# A Helical Minibinder on the Surface of FliT

The surface covered on FliT, a flagellar protein from Piscirickettsiaceae, is long and almost entirely helical. It runs from a mixed aromatic, aliphatic and polar face formed by the early helices out along an extended helix studded with leucines and charged side chains. An 88-residue minibinder meets it through helices 2, 3 and 4.

Target sequence: MPSLALTKITLLSESKNLLTAIESESWQEYVALNSMFQQHLSEAIEEYKHALDDTLKELARDNDQIQELVKCKQQSLLEESKADFKRLKQLKAYVTPAE

Starting binder: MSESERIMARIKELIKEAREAIEKGDVKRFREIFEELLELGYKSGSEEVVDELFEINEAYVEKRLELLPEAANFHLSPENKKKIEKLL

Predicted starting complex, target first:
Amino acid sequence: MPSLALTKITLLSESKNLLTAIESESWQEYVALNSMFQQHLSEAIEEYKHALDDTLKELARDNDQIQELVKCKQQSLLEESKADFKRLKQLKAYVTPAE
Amino acid sequence: MSESERIMARIKELIKEAREAIEKGDVKRFREIFEELLELGYKSGSEEVVDELFEINEAYVEKRLELLPEAANFHLSPENKKKIEKLL
């Protein structure tokens, strides 16, 4: 088991890497990183318990940031989809024989 | 090879690449391909191409809608959230 100090650094770094993967929509990387992070977090909580309290609070803030990022991306996707659909309708009108 | 045949061949290639990008969740690559497909769609004048672009765009949106909620739900797994709540 890594030291408490190394455990804290590892967890915080992995959380930031997950945020970056979501921001860039690097989904294959996200899936692999998230699986390892959940295992590392679970083991760390069992080993270090309350010694991790401040780190866990920071991870919870990172989770809140990820939730907000996903909401922003979902809304951006909706707007992108509307714009793309309009562009495809314009193209369809262009190539469709008059009626 | 005529210009029309060259355009259709390029469209076919890009449609295949777009579907691969969707399967991988490669948003950046899909956006690049979509822009070129729109331009080539105008050059093709083909209603069949446009219909396929609608299908590809729908598949892309569905894939992203699948991936984004999964990320939100699993950054702190339900199991780890419970452990943290017990401590804090």
């Amino acid at each position: 088991m890594p030291s408490l100090a190394l455990t804290k650094i590892t967890l915080l770094s992995e959380s930031k890497n997950l945020l970056t993967a979501i921001e860039s929509e690097s989904w294959q990387e996200y899936v692999a990183l998230n699986s390892m992070f959940q295992q590392h977090l679970s083991e760390a909580i069992e080993e270090y318990k309350h010694a991790l309290d401040d780190t866990l609070k920071e991870l919870a803030r990172d989770n809140d940031q990820i939730q907000e990022l996903v909401k922003c991306k979902q809304q951006s996707l909706l707007e992108e989809s509307k714009a793309d659909f309009k562009r495809l309708k314009q193209l369809k009108a262009y190539v469709t024989p008059a009626e | 090879m005529s210009e029309s045949e060259r355009i259709m061949a390029r469209i076919k290639e890009l449609i295949k690449e777009a579907r691969e990008a969707i399967e991988k969740g490669d948003v950046k690559r899909f956006r690049e391909i979509f822009e070129e497909l729109l331009e080539l769609g105008y050059k093709s004048g083909s209603e069949e191409v446009v219909d396929e672009l609608f299908e590809i765009n729908e598949a892309y949106v569905e894939k992203r809608l699948e991936l984004l909620p999964e990320a939100a739900n699993f950054h702190l797994s339900p199991e780890n959230k419970k452990k943290i709540e017990k401590l804090l």

All structures here are models, and every gain, loss or tie in binding is computed rather than measured. Each mutant is compared with the parent, the best design up to that point. Substitutions are always in the binder, and the residues they contact belong to FliT.

## The end of helix 3 and its helix 4 neighbours

His75Phe replaces a histidine that rests against Leu18, Asn63 and Ile66 while its backbone hydrogen-bonds to Gln38. The predicted effect is positive, and this mutant becomes the parent. Phenylalanine keeps those partners, reaches Ser15, Phe37 and Asp62, and adds a backbone bond to Asn34, although the binder's Phe74 loses its bond to Gln38. A larger, nonpolar ring probably fills this partly hydrophobic pocket more completely.

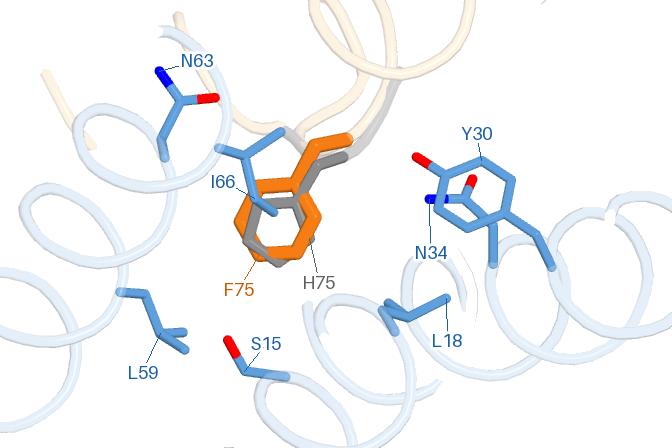
His75Phe near Leu18, Asn63 and Ile66, with the old side chain gray, the new one orange and target residues blue. In every panel, a dashed line is a polar contact in that particular model; only those that persist from model to model count as bonds in the text.

Ala72Tyr enlarges a residue that touches Val70 and makes a backbone hydrogen bond to Gln67. The mutant underperforms in silico. Tyrosine lies against both residues, but the bond is gone, suggesting that the ring disturbs the close approach of the helix.

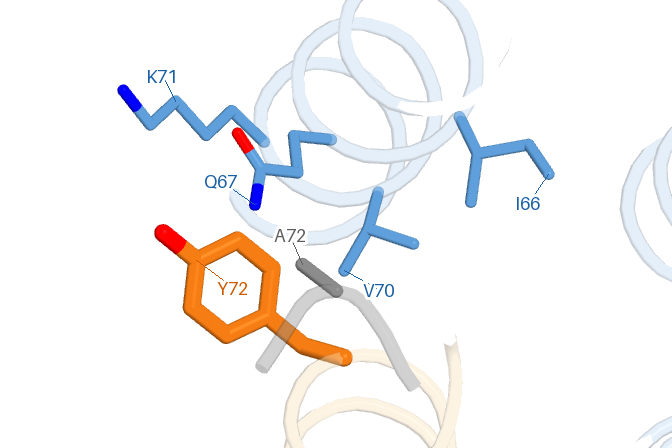
Ala72Tyr beside Gln67 and Val70.

In helix 4, Ile84Thr alters a side chain that leans on Leu56. This mutant is predicted to bind worse. Threonine still reaches Leu56, while the binder's Phe75 loses its bond to Asn34. A shorter side chain bearing a hydroxyl is probably a poorer partner for leucine.

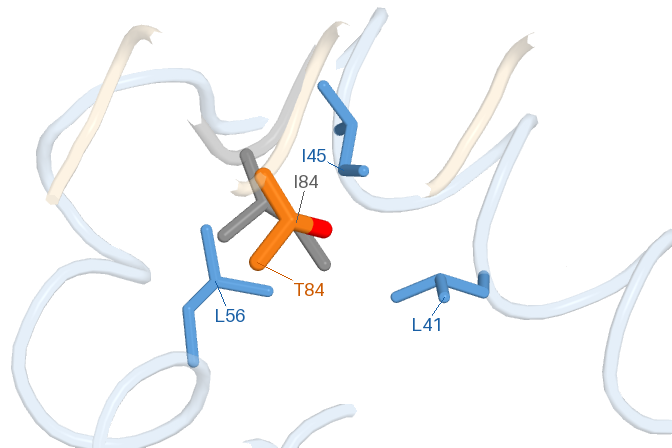
Ile84Thr with Leu41, Ile45 and Leu56.

Pro69Ala removes a helix 3 proline that only grazes Val70 and Gln74. It outperforms the parent in silico and is carried forward. Alanine makes no lasting target contact, but the binder's Leu68 now meets Val70 and its Arg64 settles against Glu25, while its Ala71 loses a bond to Tyr30. The benefit may be indirect, since alanine restores the backbone NH that proline lacks and could let the helix sit more comfortably.

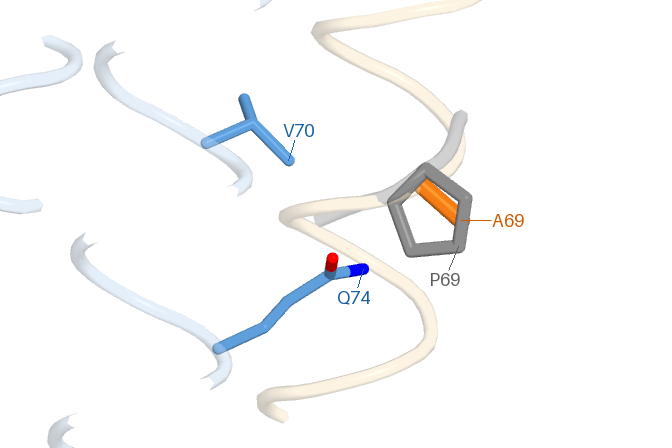
Pro69Ala near Val70 and Gln74.

## Helix 2 and the flanks of the interface

Leu38Gly and Ile84Met arrive together, changing a helix 2 leucine that lies against Arg87 and the isoleucine on Leu56. Predicted binding is about the same, so the parent stays. Glycine merely brushes Leu91, and methionine keeps the Leu56 contact. Both may be tolerated, the methionine because it remains large and nonpolar, but their effects could also cancel.

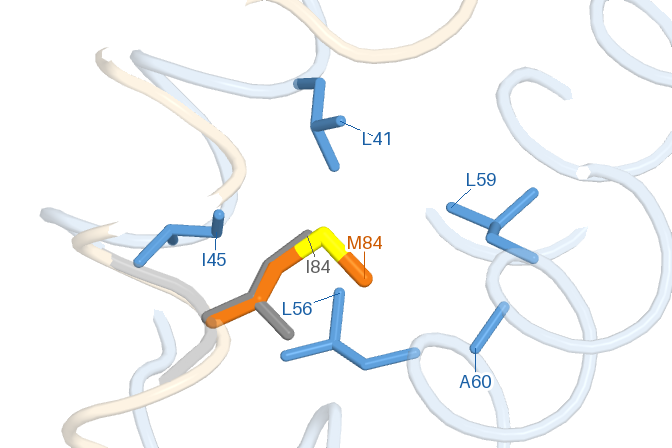
Ile84Met among Leu41, Leu56, Leu59 and Ala60.

Val27Thr puts a hydroxyl on a side chain that touches Glu25. The predicted effect is neutral, and valine is retained. Threonine hydrogen-bonds to Glu25, while the binder's Arg64 stops packing against that glutamate. The new bond may do little more than replace one to water.

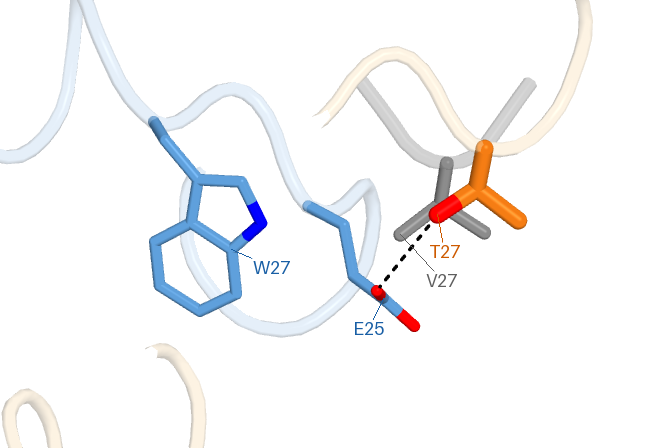
Val27Thr next to Glu25 and Trp27.

Gly25Met adds a side chain to a loop residue that hardly reaches Glu25 and Trp27. The predicted effect is negative. Methionine lands on Trp27, but the binder's Phe75 slips from Ser15 and Asp62, and its Arg64 packs less against Glu25. The loop may need glycine's flexibility, or the added bulk may shift the binder.

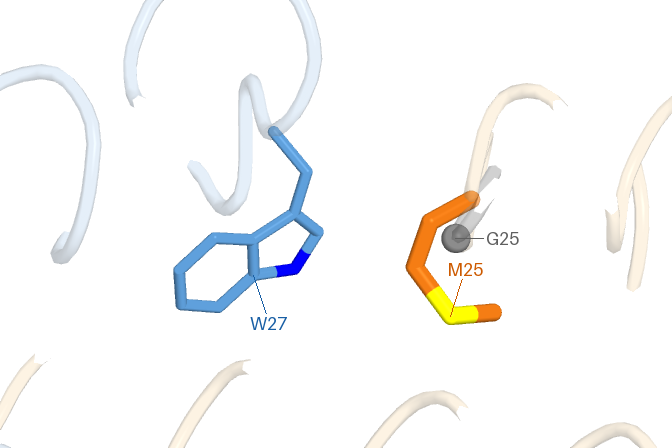
Gly25Met beside Trp27.

Leu38Ile swaps the leucine on Arg87 for its isomer. The mutant ties with the parent in silico and is set aside. Isoleucine contacts Leu88 instead. Together with the earlier glycine mutant, this suggests that position 38 has no strict shape requirement.

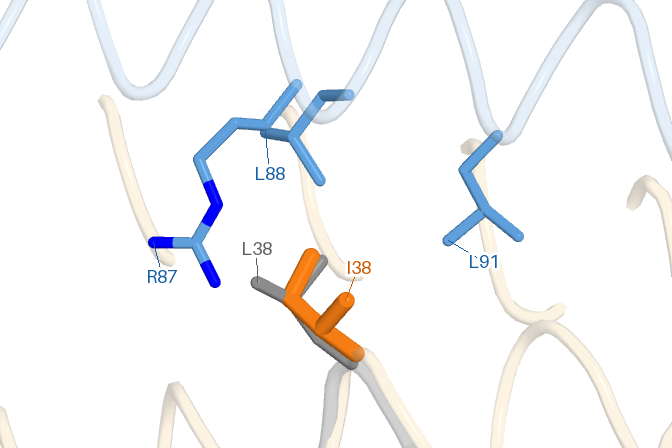
Leu38Ile with Arg87, Leu88 and Leu91.

## The Tyr30 region and the tip of helix 4

Phe74Leu is paired with Leu87Phe. The old phenylalanine only skims Tyr30, Asn34 and Gln38, and the old leucine sits against Lys49 and His50. The pair is predicted to bind better, and both substitutions enter the parent. The binder's Leu74 makes a backbone hydrogen bond to Asn34, and its Phe87 lies across Asp53, Leu56 and Lys57. Its helix 3 also gains contacts with Glu25, Gln74 and Leu77, though the one between its Leu68 and Val70 is lost. The ring plausibly covers Leu56 and the lysine's hydrocarbon stem well, but neither substitution can be credited alone.

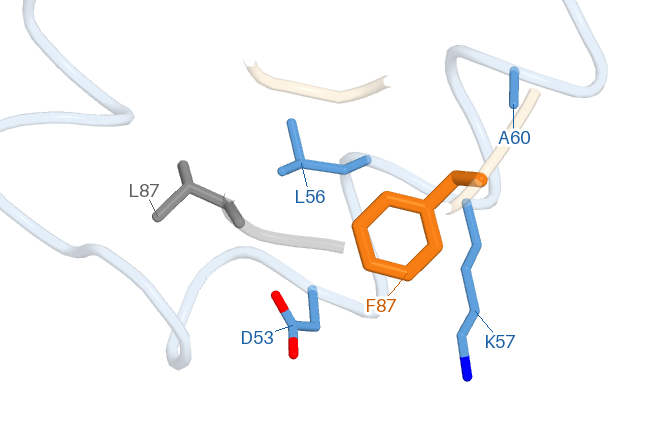
Leu87Phe near Asp53, Leu56 and Lys57, with the old binder laid onto the new pose.

Ala71Asn changes a residue nestled among Ile22, Trp27 and Tyr30, with its backbone bonded to Tyr30. The mutant falls behind the parent in silico. Asparagine touches both aromatic rings but loses Ile22 and the bond, and the newly gained helix 3 contacts disappear. The amide is probably too large for this niche, as well as too polar.

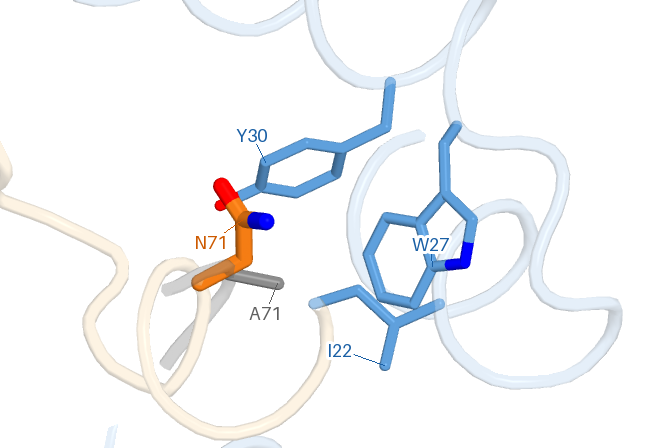
Ala71Asn among Ile22, Trp27 and Tyr30.

## Along helix 3 and its neighbours

Arg31Lys and Leu65Gln are made together. The arginine forms salt bridges with Glu80 and Asp84 but lies near the like-charged Arg87; the leucine rests on Gln74 and Leu77, with a backbone bond to Gln74. Predicted binding holds steady, and neither is adopted. Lysine keeps only the Glu80 bridge and avoids Arg87, so lost attraction may balance relieved repulsion. Glutamine retains both of leucine's partners and hydrogen-bonds to Gln74.

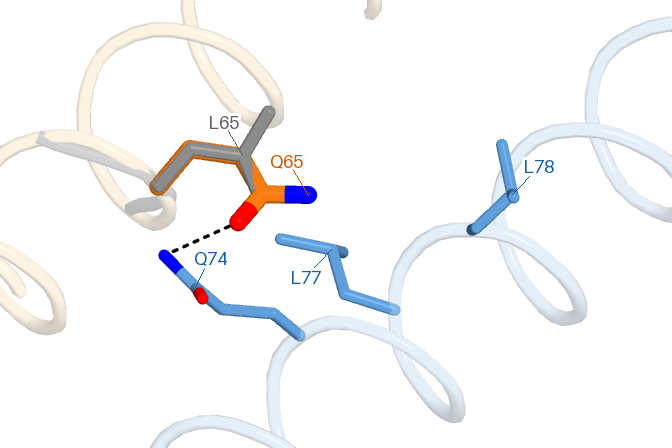
Leu65Gln with Gln74, Leu77 and Leu78.

Leu65Tyr places a ring at the same site on Gln74 and Leu77. The predicted effect is negligible, leaving the parent in place. Tyrosine keeps the backbone bond and extends to Leu78, and the binder's Val61 meets Ser81. The site seems open enough to accept bulk without rewarding it.

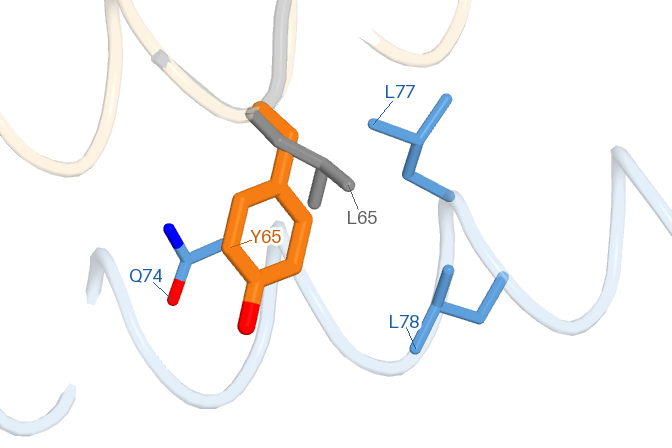
Leu65Tyr alongside Gln74, Leu77 and Leu78.

Phe75Asp substitutes a carboxylate for the ring held among Ser15, Leu18, Phe37, Asp62, Asn63 and Ile66. The mutant is predicted to bind worse. Aspartate makes only fleeting contact with Phe37, Gln38 and Asn63, and the backbone bonds to Tyr30, Asn34 and Gln38 vanish. Contacts with Gln74 and Leu77 farther along the helix also fall away. A short, charged side chain probably leaves the pocket empty and may be repelled by Asp62.

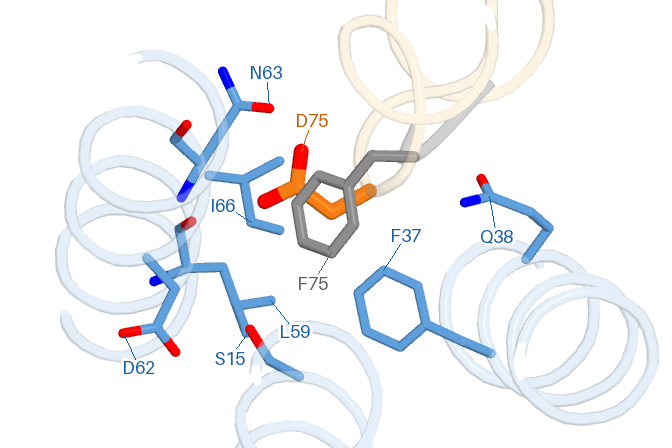
Phe75Asp with Phe37, Gln38, Asp62, Asn63 and Ile66.

Leu65Phe and Leu67Ala alter the leucine on Gln74 and Leu77 and another on Trp27. The pair matches the parent in silico and is not taken up. Phenylalanine adds Leu78, and alanine still touches Trp27. The full leucine at 67 may be dispensable, unless the ring at 65 compensates for its loss.

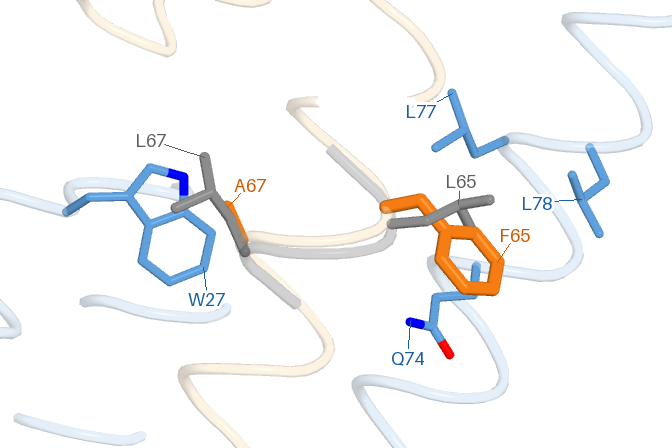
Leu65Phe and Leu67Ala with Trp27, Gln74, Leu77 and Leu78.

Ala71Val adds two methyl groups in the niche formed by Ile22, Trp27 and Tyr30. Here the predicted effect is negative. Valine preserves all of alanine's contacts, but the binder's Leu68 loses Glu25 and its Phe75 loses Ser15. Since polar asparagine and nonpolar valine both underperform in silico, size is the likely limit, though valine's weaker helix propensity may contribute.

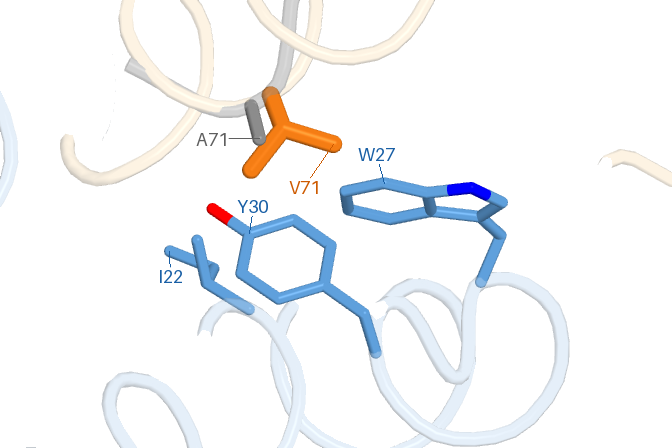
Ala71Val against Ile22, Trp27 and Tyr30.

Leu65Met offers Gln74 and Leu77 a flexible chain in place of the branched leucine. Predicted binding is essentially unchanged, and leucine stays. Methionine reaches Leu78 as the aromatic rings do, again suggesting that this extra contact is worth little.

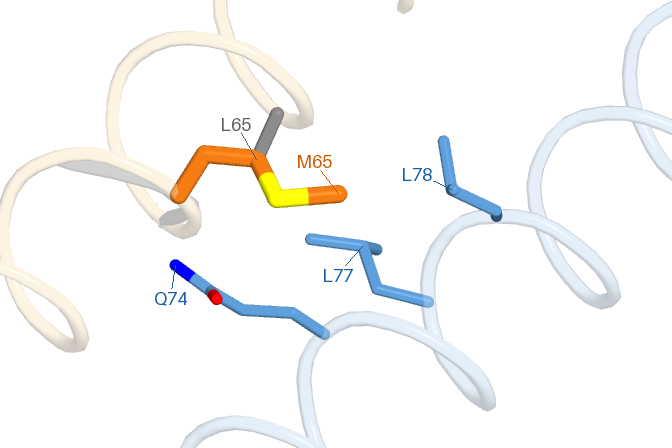
Leu65Met near Gln74, Leu77 and Leu78.

At the start of helix 3, Glu47Trp replaces a glutamate that touches Val95 and hydrogen-bonds to Thr96. The mutant is predicted to bind about as well as the parent, which is kept. Tryptophan moves onto Pro97, and the salt bridge between the binder's Asp51 and Lys92 is lost. Near the target's probably mobile terminus, ring packing may simply offset the lost polar contacts.

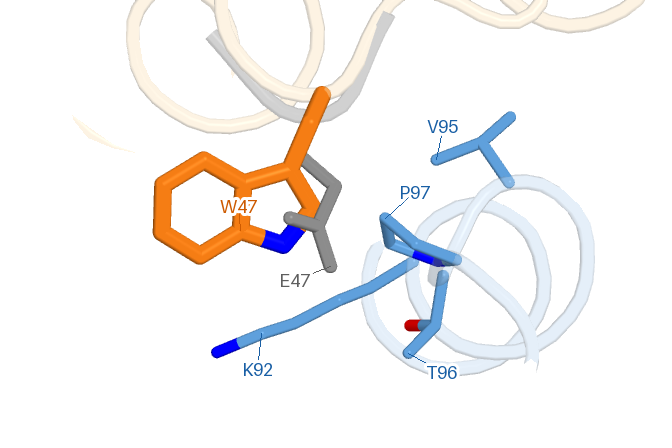
Glu47Trp with Lys92, Val95, Thr96 and Pro97.

Leu65Phe, now alone, changes the leucine on Gln74 and Leu77. The predicted effect is neutral, and the parent stands. The ring again reaches Leu78, and the binder's Val61 touches Ser81. This implies that the earlier Leu67Ala cost little, with no gain at 65 to mask it.

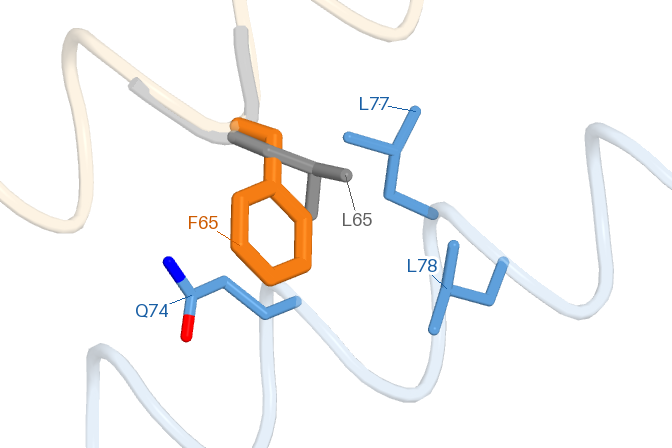
Leu65Phe beside Gln74, Leu77 and Leu78.

## What the FliT surface asks of a binder

The best design combines Pro69Ala, Phe74Leu, His75Phe and Leu87Phe. It is predicted to bind far better than the starting binder, and its modelled interface is confident.

Final binder: MSESERIMARIKELIKEAREAIEKGDVKRFREIFEELLELGYKSGSEEVVDELFEINEAYVEKRLELLAEAANLFLSPENKKKIEKFL

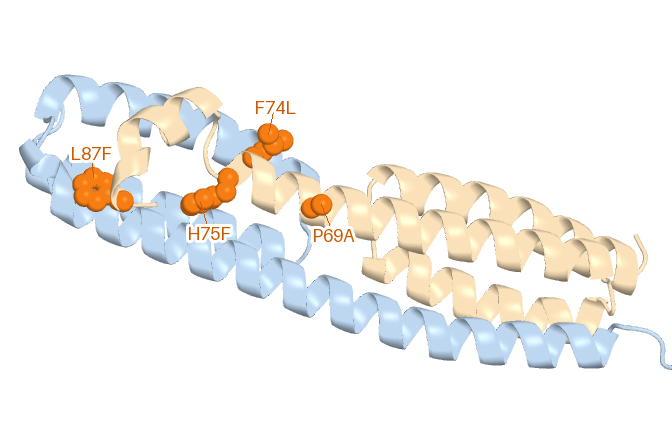
The final complex, with the target pale blue, the binder pale orange and the side chains that differ from the start as orange spheres.

The predictions favor a nonpolar aromatic ring at binder position 75, in the pocket lined by the target's Leu18, Phe37 and Ile66. They favor alanine at 71, against Ile22, Trp27 and Tyr30, and at 72, against Val70, along with alanine over proline at 69 and glycine at 25. The target's Leu56 appears to want a sizeable nonpolar partner at 84, and leucine at 74 with phenylalanine at 87 is favored as a pair.

In the model, the binder's Phe34, Tyr42, Val50, Leu53 and Phe54 also cover the hydrophobic stretch from the target's Phe85 to Val95. The binder's Arg64 bridges Glu25 and Glu80, and its Ser77 and Asn80 hydrogen-bond to Gln38. These contacts persist from the start, but none is tested by substitution.

Binder positions 27, 38, 47 and especially 65 accept the alternatives tried without predicted gain. The changes the predictions disfavor are negative charge at 75, a small polar residue at 84, and added bulk at 25, 71 or 72.